# Mutational analysis of a minibinder against a DUF5680 protein

The target was a DUF5680 domain-containing protein from the Terrabacteria group, possibly a single domain of it. The binding site comprised one face of a helix, with neighbouring loops and a strand.

Target sequence: MVEFEKGDFLTFLLEAKRHTYAALGDAASVRPVLPGSRQLEWRDRAWLYRDIYFGMAFFVGQEVVSWQAQPVWSMAYAGGVIEELGGQAEKVGTIYAFLRRALRQVSAELPFRGPACWEEQDWRYINRVEGNLEVFQGEEEITAAGTVLYRLRYCGGFLR

Starting binder, 88 residues: SFFFFSKLSKKQKFEELSKAMKRVARFLAKYGKDTRYSAAVRFAKKALEYFMKYAKDYKAGKAKELTPEEFDLLLSAAEIAEFFLAND

In silico complex, binder last:
């Protein structure tokens, strides 16, 4: 039987995202089950969070939360830096360093990616979502001085 | 606990960066002369050089705190290096 309190789910999701979004190399990384992918995991008692994805400058993946070994929630995503910058490793690294700082601001009010807005100087992260934990879709982007550098779309919800 | 950047001690940050930079060094050892990855190689060299200077100051007890930007950029260099190692 797959029964849990949604408040407990939200608490675990936020903890998992903070651990994985703030991941320090190997802390959350595990051997991936799909060749060529990368995989992050976080466990707390009966809860498991898994994030598995392919790519780097442009990437596609999914997060899955399981309760007592049963998948109960998932979010799929696709995006990355704009094509013009994909071969510029230092610029990609700088964009992702900013993204990591924005994603660390994840909150109960907007638990899918980062906050609605996060700024450092002329760099801006924005995140727009429709729906809620049950069924949602959204989009995030990063601009610097008004120029879009990064875009990602996501969607998900509770699994039945 | 130590899972958030703002919660990590100076020692913990140094230990995590040291692990990350070992992967950057492995990438450079394997692909440092590979022209297909020249941009990643340049970034990896820059990141490793910066870390080695920081590590020298840290061991001498005179390192300043890394900014969140500096810490995250070094981690990004390791993430990019690991991507190329994983696609081998």
């Amino acid at each position: 039987m797959v029964e849990f309190e949604k408040g407990d789910f939200l608490t675990f999701l936020l903890e998992a995202k903070r651990h994985t979004y703030a991941a320090l190399g190997d802390a959350a990384s595990v051997r991936p089950v799909l060749p060529g992918s990368r995989q992050l995991e976080w466990r707390d008692r009966a809860w498991l969070y898994r994030d598995i994805y392919f790519g780097m400058a442009f990437f596609v993946g999914q997060e899955v939360v399981s309760w007592q070994a049963q998948p109960v929630w998932s979010m799929a995503y696709a995006g990355g830096v704009i094509e013009e910058l994909g071969g510029q490793a230092e610029k990609v690294g700088t964009i992702y360093a900013f993204l990591r700082r924005a994603l660390r601001q994840v909150s109960a009010e907007l638990p899918f990616r980062g906050p609605a807005c996060w700024e450092e100087q002329d760099w801006r992260y924005i995140n727009r979502v429709e729906g809620n934990l049950e069924v949602f879709q959204g989009e995030e982007e990063i601009t610097a001085a008004g120029t879009v550098l990064y875009r990602l779309r996501y969607c998900g919800g509770f699994l039945r | 606990s130590f899972f958030f950047f703002s919660k990590l001690s100076k020692k913990q940050k140094f230990e995590e960066l040291s692990k990350a930079m070992k992967r950057v060094a492995r990438f450079l050892a394997k692909y440092g002369k590979d022209t297909r990855y020249s941009a990643a190689v340049r970034f990896a060299k820059k990141a490793l050089e910066y870390f080695m200077k920081y590590a020298k100051d840290y061991k001498a007890g005179k390192a300043k705190e890394l900014t969140p930007e500096e810490f995250d950029l070094l981690l990004s260099a390791a993430e990019i290096a690991e991507f190329f190692l994983a696609n081998d």

All structures and binding changes were computed, and none was confirmed by measurement. At each step, a script mutated the best binder so far, called the reference. Mutated positions always belong to the binder.

## Step 1

The mutations were E to I at position 16, in helix 2, and I to M at position 80, in helix 4. The original residues packed on target L24 and M56, respectively. In the predictions, the pair appeared to boost binding and became the reference. Both kept their partners, while binder L75 gained target R100 and binder S76 lost its hydrogen bond to it. Isoleucine plausibly suited the nonpolar leucine better than glutamate, although neither mutation was isolated.

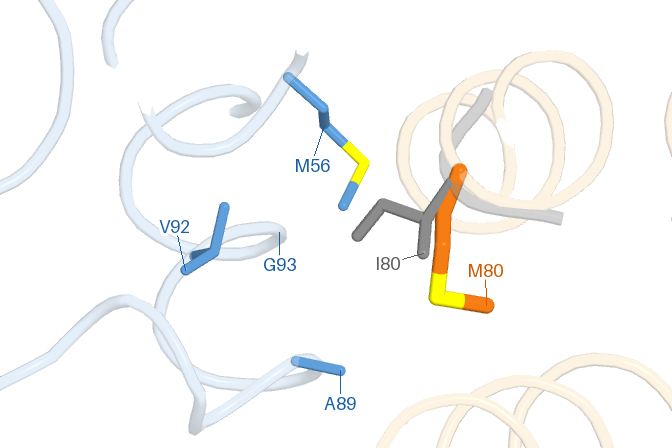
I to M at position 80 near target M56, A89, V92 and G93, with the old side chain gray, the new one orange and target residues blue. These views use one predicted model apiece and draw its polar contacts as dashes; some don't hold up in repeat predictions, and the text doesn't count them.

## Step 2

This step combined F to Y at position 2, F to I at 4, K to Q at 46 and A to N at 86. F2 had no stable contact, F4 packed on target R18, K46 formed a salt bridge with target E90, and A86 grazed target R38. Predicted binding deteriorated sharply, and the reference was retained. I4 added target A22, Y2 remained free and N86 made only marginal contact. Uncharged Q46 could not form the salt bridge, a likely contributor.

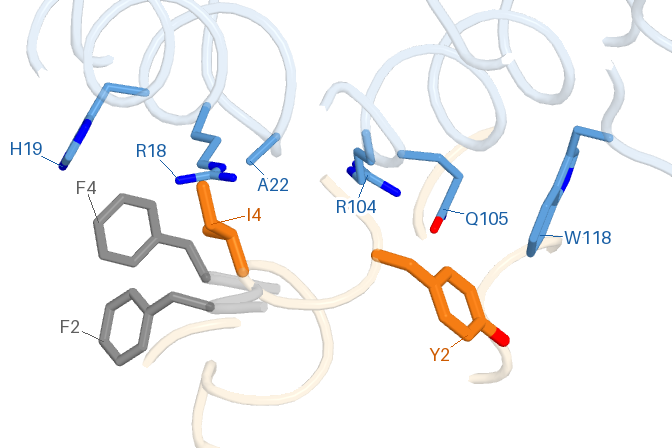
F to I at position 4 and F to Y at 2, with target R18, H19, A22 and R104.

## Step 3

The mutations were A to S at position 39, in helix 3, and F to Y at 83, in helix 4. A39 lightly touched target G87 and A89, while F83 lay against target G55 and M56. This variant was predicted to outperform the reference and replaced it. Y83 preserved the ring packing, and S39 hydrogen-bonded to the backbone of target G87 and A89. A small hydroxyl group satisfying exposed backbone was a plausible source of the gain.

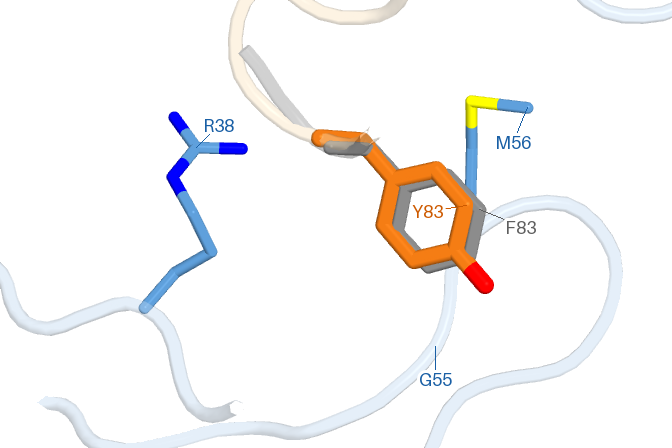
F to Y at position 83, with target R38, G55 and M56.

## Step 4

This step introduced F to Y at position 3, F to W at 4, L to F at 8 and K to S at 46. F3 packed on target H19 and F4 on target R104; L8 brushed target L24, and K46 paired with target E90. In predicted binding, this was a setback and was discarded. W4 moved to target R18 and H19, while Y3, F8 and S46 held no stable contacts. The missing salt bridge and reduced packing may both have mattered.

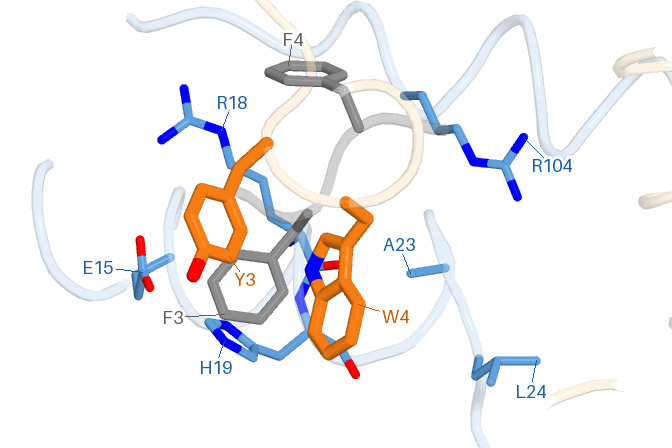
F to W at position 4 and F to Y at 3, with target R18, H19, L24 and R104.

## Step 5

The mutations were S to K at position 39 and M to L at 80. S39 had bonded to the backbone of target G87 and A89, and M80 had packed on target M56. With both introduced, the binder became weaker in the model, so the reference stood. L80 kept M56 and added target A89, but K39 only skimmed the surface. The long lysine probably could not reproduce serine's close backbone bonds.

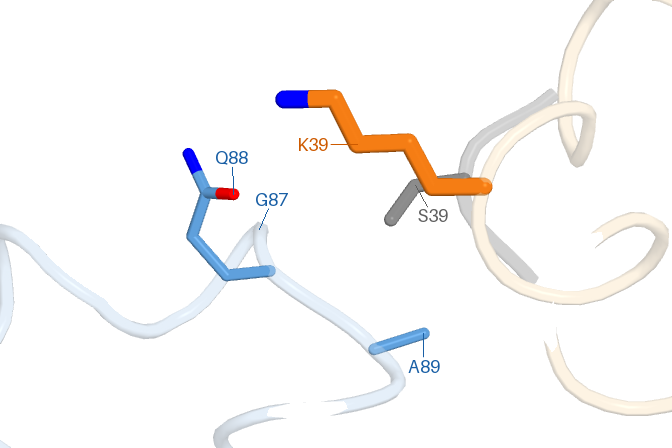
S to K at position 39, with target G87, Q88 and A89.

## Step 6

This step combined F to L at position 2, E to D at 69 and L to N at 75. F2 lacked a steady partner, E69 lay near the like-charged target E120, and L75 packed on target R100. Predicted affinity went down, and the variant was dropped. L2 grazed target H19, and D69 gained a salt bridge to target R101 but stayed near E120. Polar N75 barely reached R100, suggesting that nonpolar packing against the arginine had been useful.

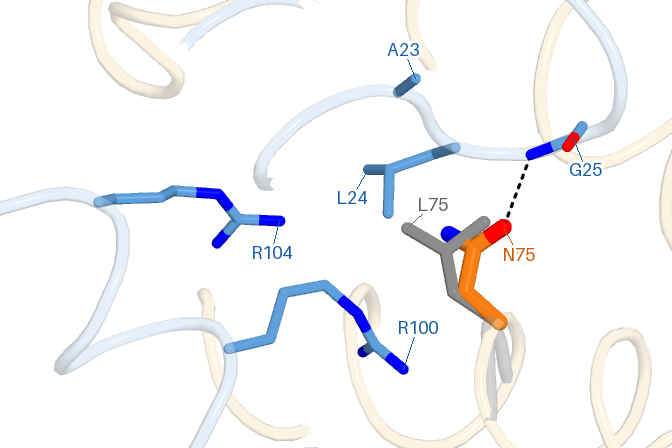
L to N at position 75, with target L24, G25, R100 and R104.

## Step 7

The mutations were I to S at position 16, K to N at 46, L to Y at 75 and S to W at 76. I16 grazed target L24, K46 paired with target E90, L75 packed on target R100, and S76 bonded to the backbone of target G93 and A97. Computationally, the set appeared to compromise binding severely and was rejected. The pose shifted: W76 spread over target M56, V92, G93 and Y96, S16 and Y75 packed on L24, and N46 lost E90. Tryptophan was probably too bulky for the close approach at G93, though the other mutations may have contributed.

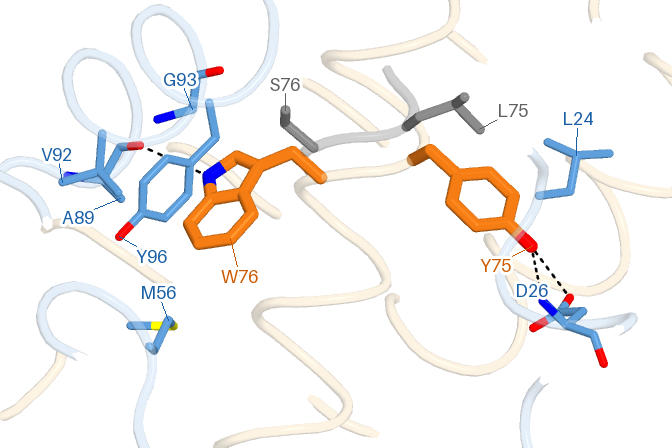
S to W at position 76 and L to Y at 75, with target L24, M56, V92, G93 and Y96.

## Step 8

This step introduced D to N at position 72 and E to F at 79, both in helix 4. D72 formed salt bridges with target R100, R101 and R104, and E79 with R100. Modelled binding deteriorated greatly, leaving the reference unchanged. The variant could not be placed on the target with confidence, so its contacts were unknown. Removing both negative charges probably left the arginine cluster without adequate partners.

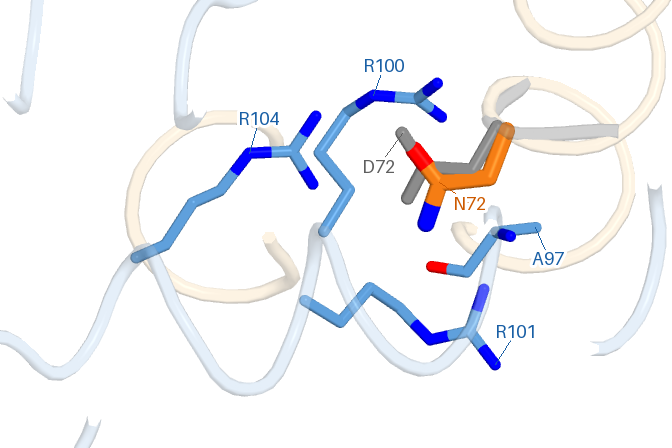
D to N at position 72, overlaid on the earlier pose, with target A97, R100, R101 and R104.

## Step 9

The mutations were F to W at position 5, L to F at 8, A to V at 40 and F to W at 43. F5 and L8 brushed target L24, A40 brushed target A89, and F43 covered target A89, E90 and G93. This variant was predicted to underperform the reference by a wide margin and was set aside. W5 lost contact, but F8 packed on L24, V40 packed on A89 and W43 kept its partners. These contacts did not explain the decline.

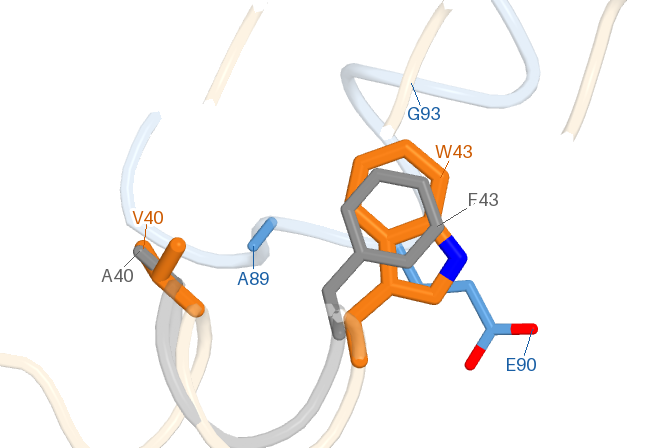
F to W at position 43 and A to V at 40, with target A89, E90 and G93.

## Step 10

This step combined F to M at position 3 and Y to M at 83. F3 rested on target H19, and Y83 on target G55 and M56. For predicted binding, the pair was a loss and was not kept. M3 disengaged, whereas M83 retained its partners and added target R38. A flat ring may have fitted the glycine-containing loop better than a flexible chain.

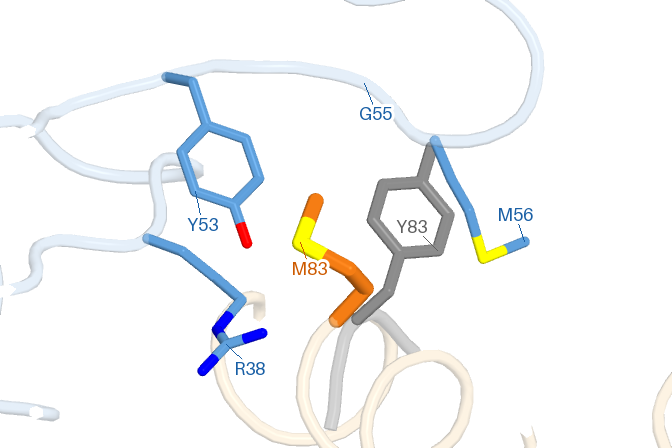
Y to M at position 83, with target R38, Y53, G55 and M56.

## Step 11

The mutations were P to E at position 68, S to V at 76 and D to G at 88. P68 barely met target R101, S76 bonded to the backbone of target G93 and A97, and D88 had no stable contact. The binder became tighter in the model and was adopted as the reference. E68 packed on R101 and formed a salt bridge with target R104, while G88 stayed free. V76 packed on target G93, Y96 and A97, and binder M80 gained target A89 and V92. Added charge pairing and compact nonpolar packing plausibly outweighed the lost hydrogen bonds.

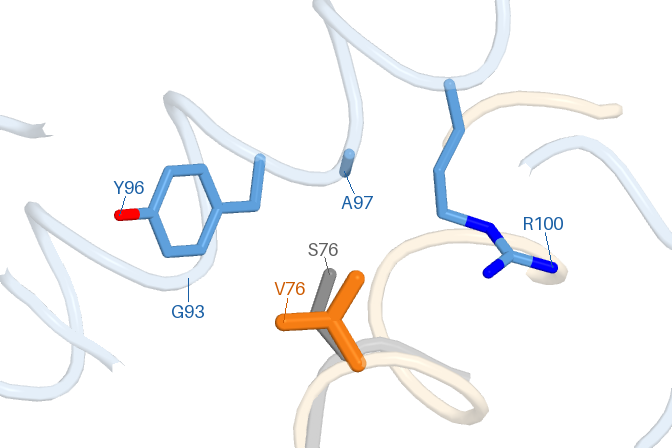
S to V at position 76, with target G93, Y96, A97 and R100.

## Step 12

This step introduced K to Y at position 46 and F to A at 71. K46 paired with target E90, and F71 packed on target L24. Predicted affinity fell, so the reference remained. Y46 scarcely touched E90, and A71 lost its contact. Every replacement of K46 had removed the salt bridge and accompanied a decline, suggesting a role for the charge, although none was tested alone.

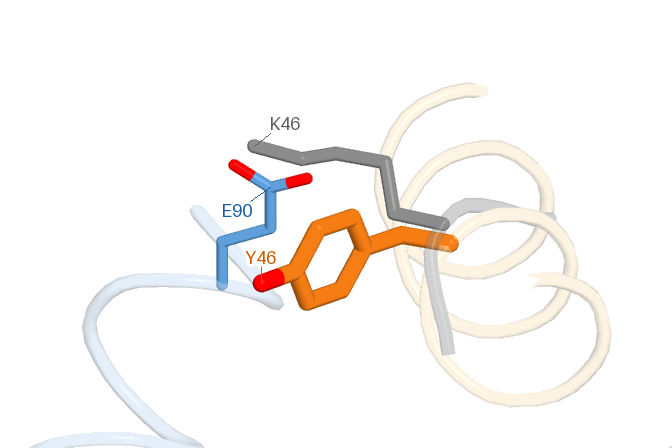
K to Y at position 46, with target E90.

## Step 13

The mutations were F to E at position 3, F to L at 4 and Y to H at 83. F3 packed on target H19, F4 grazed target L24 and R104, and Y83 covered target G55 and M56. In the predictions, the set appeared neutral and was not carried forward. E3 and L4 only brushed L24, while H83 preserved the loop packing. This suggested that the H19 contact was dispensable and a smaller ring sufficed at 83.

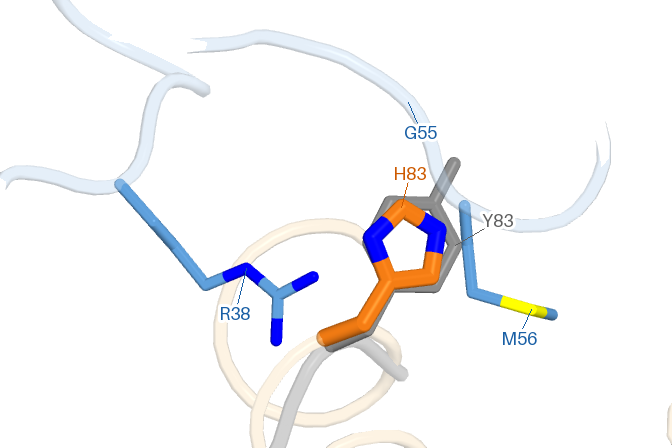
Y to H at position 83, with target R38, G55 and M56.

## Step 14

This step combined E to D at position 15 and A to V at 40. E15 had no steady partner, and A40 lightly touched target A89. Predicted binding remained comparable, and the reference was kept. D15 stayed free, while V40 packed on A89 to no evident benefit. Valine here was therefore unlikely to have caused the decline in step 9 by itself.

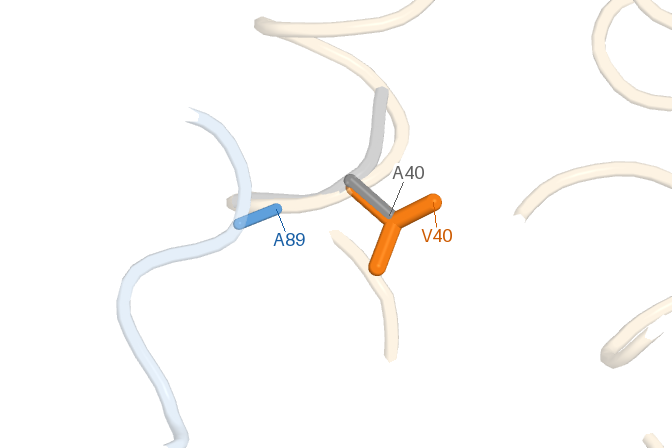
A to V at position 40, with target A89.

## Step 15

The mutations were F to L at position 4, K to R at 45, F to M at 71 and A to I at 86. F4 grazed target L24 and R104, F71 packed on L24, and K45 and A86 lacked stable contacts. This variant was predicted to outperform the reference and succeeded it. L4 still brushed L24, while R45 and M71 had no steady partners. I86 packed on target G36 and R38, and binder E79 gained a backbone hydrogen bond with R38. The larger isoleucine plausibly extended the interface, though its effect was not isolated.

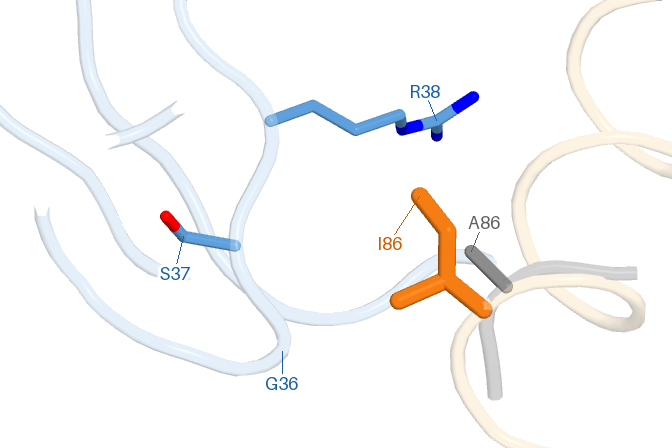
A to I at position 86, with target G36, S37 and R38.

## Final design

The best design carried the mutations from steps 1, 3, 11 and 15. It was predicted to bind far better than the starting binder, with a confidently modelled interface.

Final sequence: SFFLFSKLSKKQKFEILSKAMKRVARFLAKYGKDTRYSSAVRFARKALEYFMKYAKDYKAGKAKELTEEEMDLLLVAAEMAEYFLING

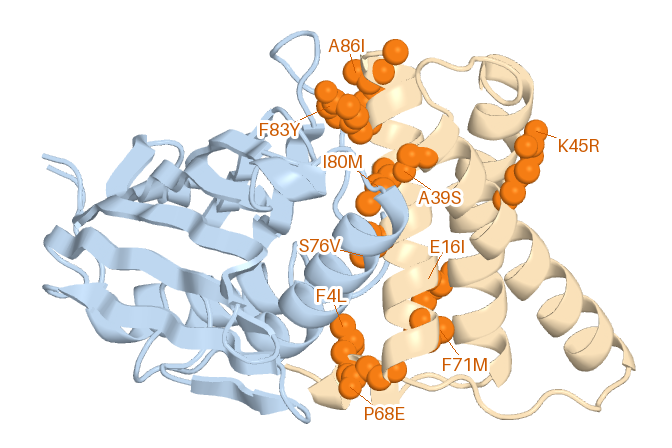
The final complex, with the target pale blue, the binder pale orange and side chains differing from the start as orange spheres.

## What the predictions favored

Helix 4 carried most of the interface. The predictions favored acidic residues at binder positions 68, 72 and 79 facing the target's R100, R101 and R104 cluster, with leucine at 75 against R100. They also favored compact valine at 76 against target G93, methionine at 80 and an aromatic ring at 83 near target M56, and isoleucine at 86 beside target R38.

In helix 3, the favored binder residues were S39 for backbone hydrogen bonds, F43 for packing and K46 opposite target E90. Nonpolar binder residues at 5, 8 and 16 covered target L24.

Because mutations were always combined, individual roles remained inferences. The predictions argued against neutralizing binder positions 72 and 79 together, removing the positive charge at 46, or placing lysine at 39, asparagine at 75 or tryptophan at 76.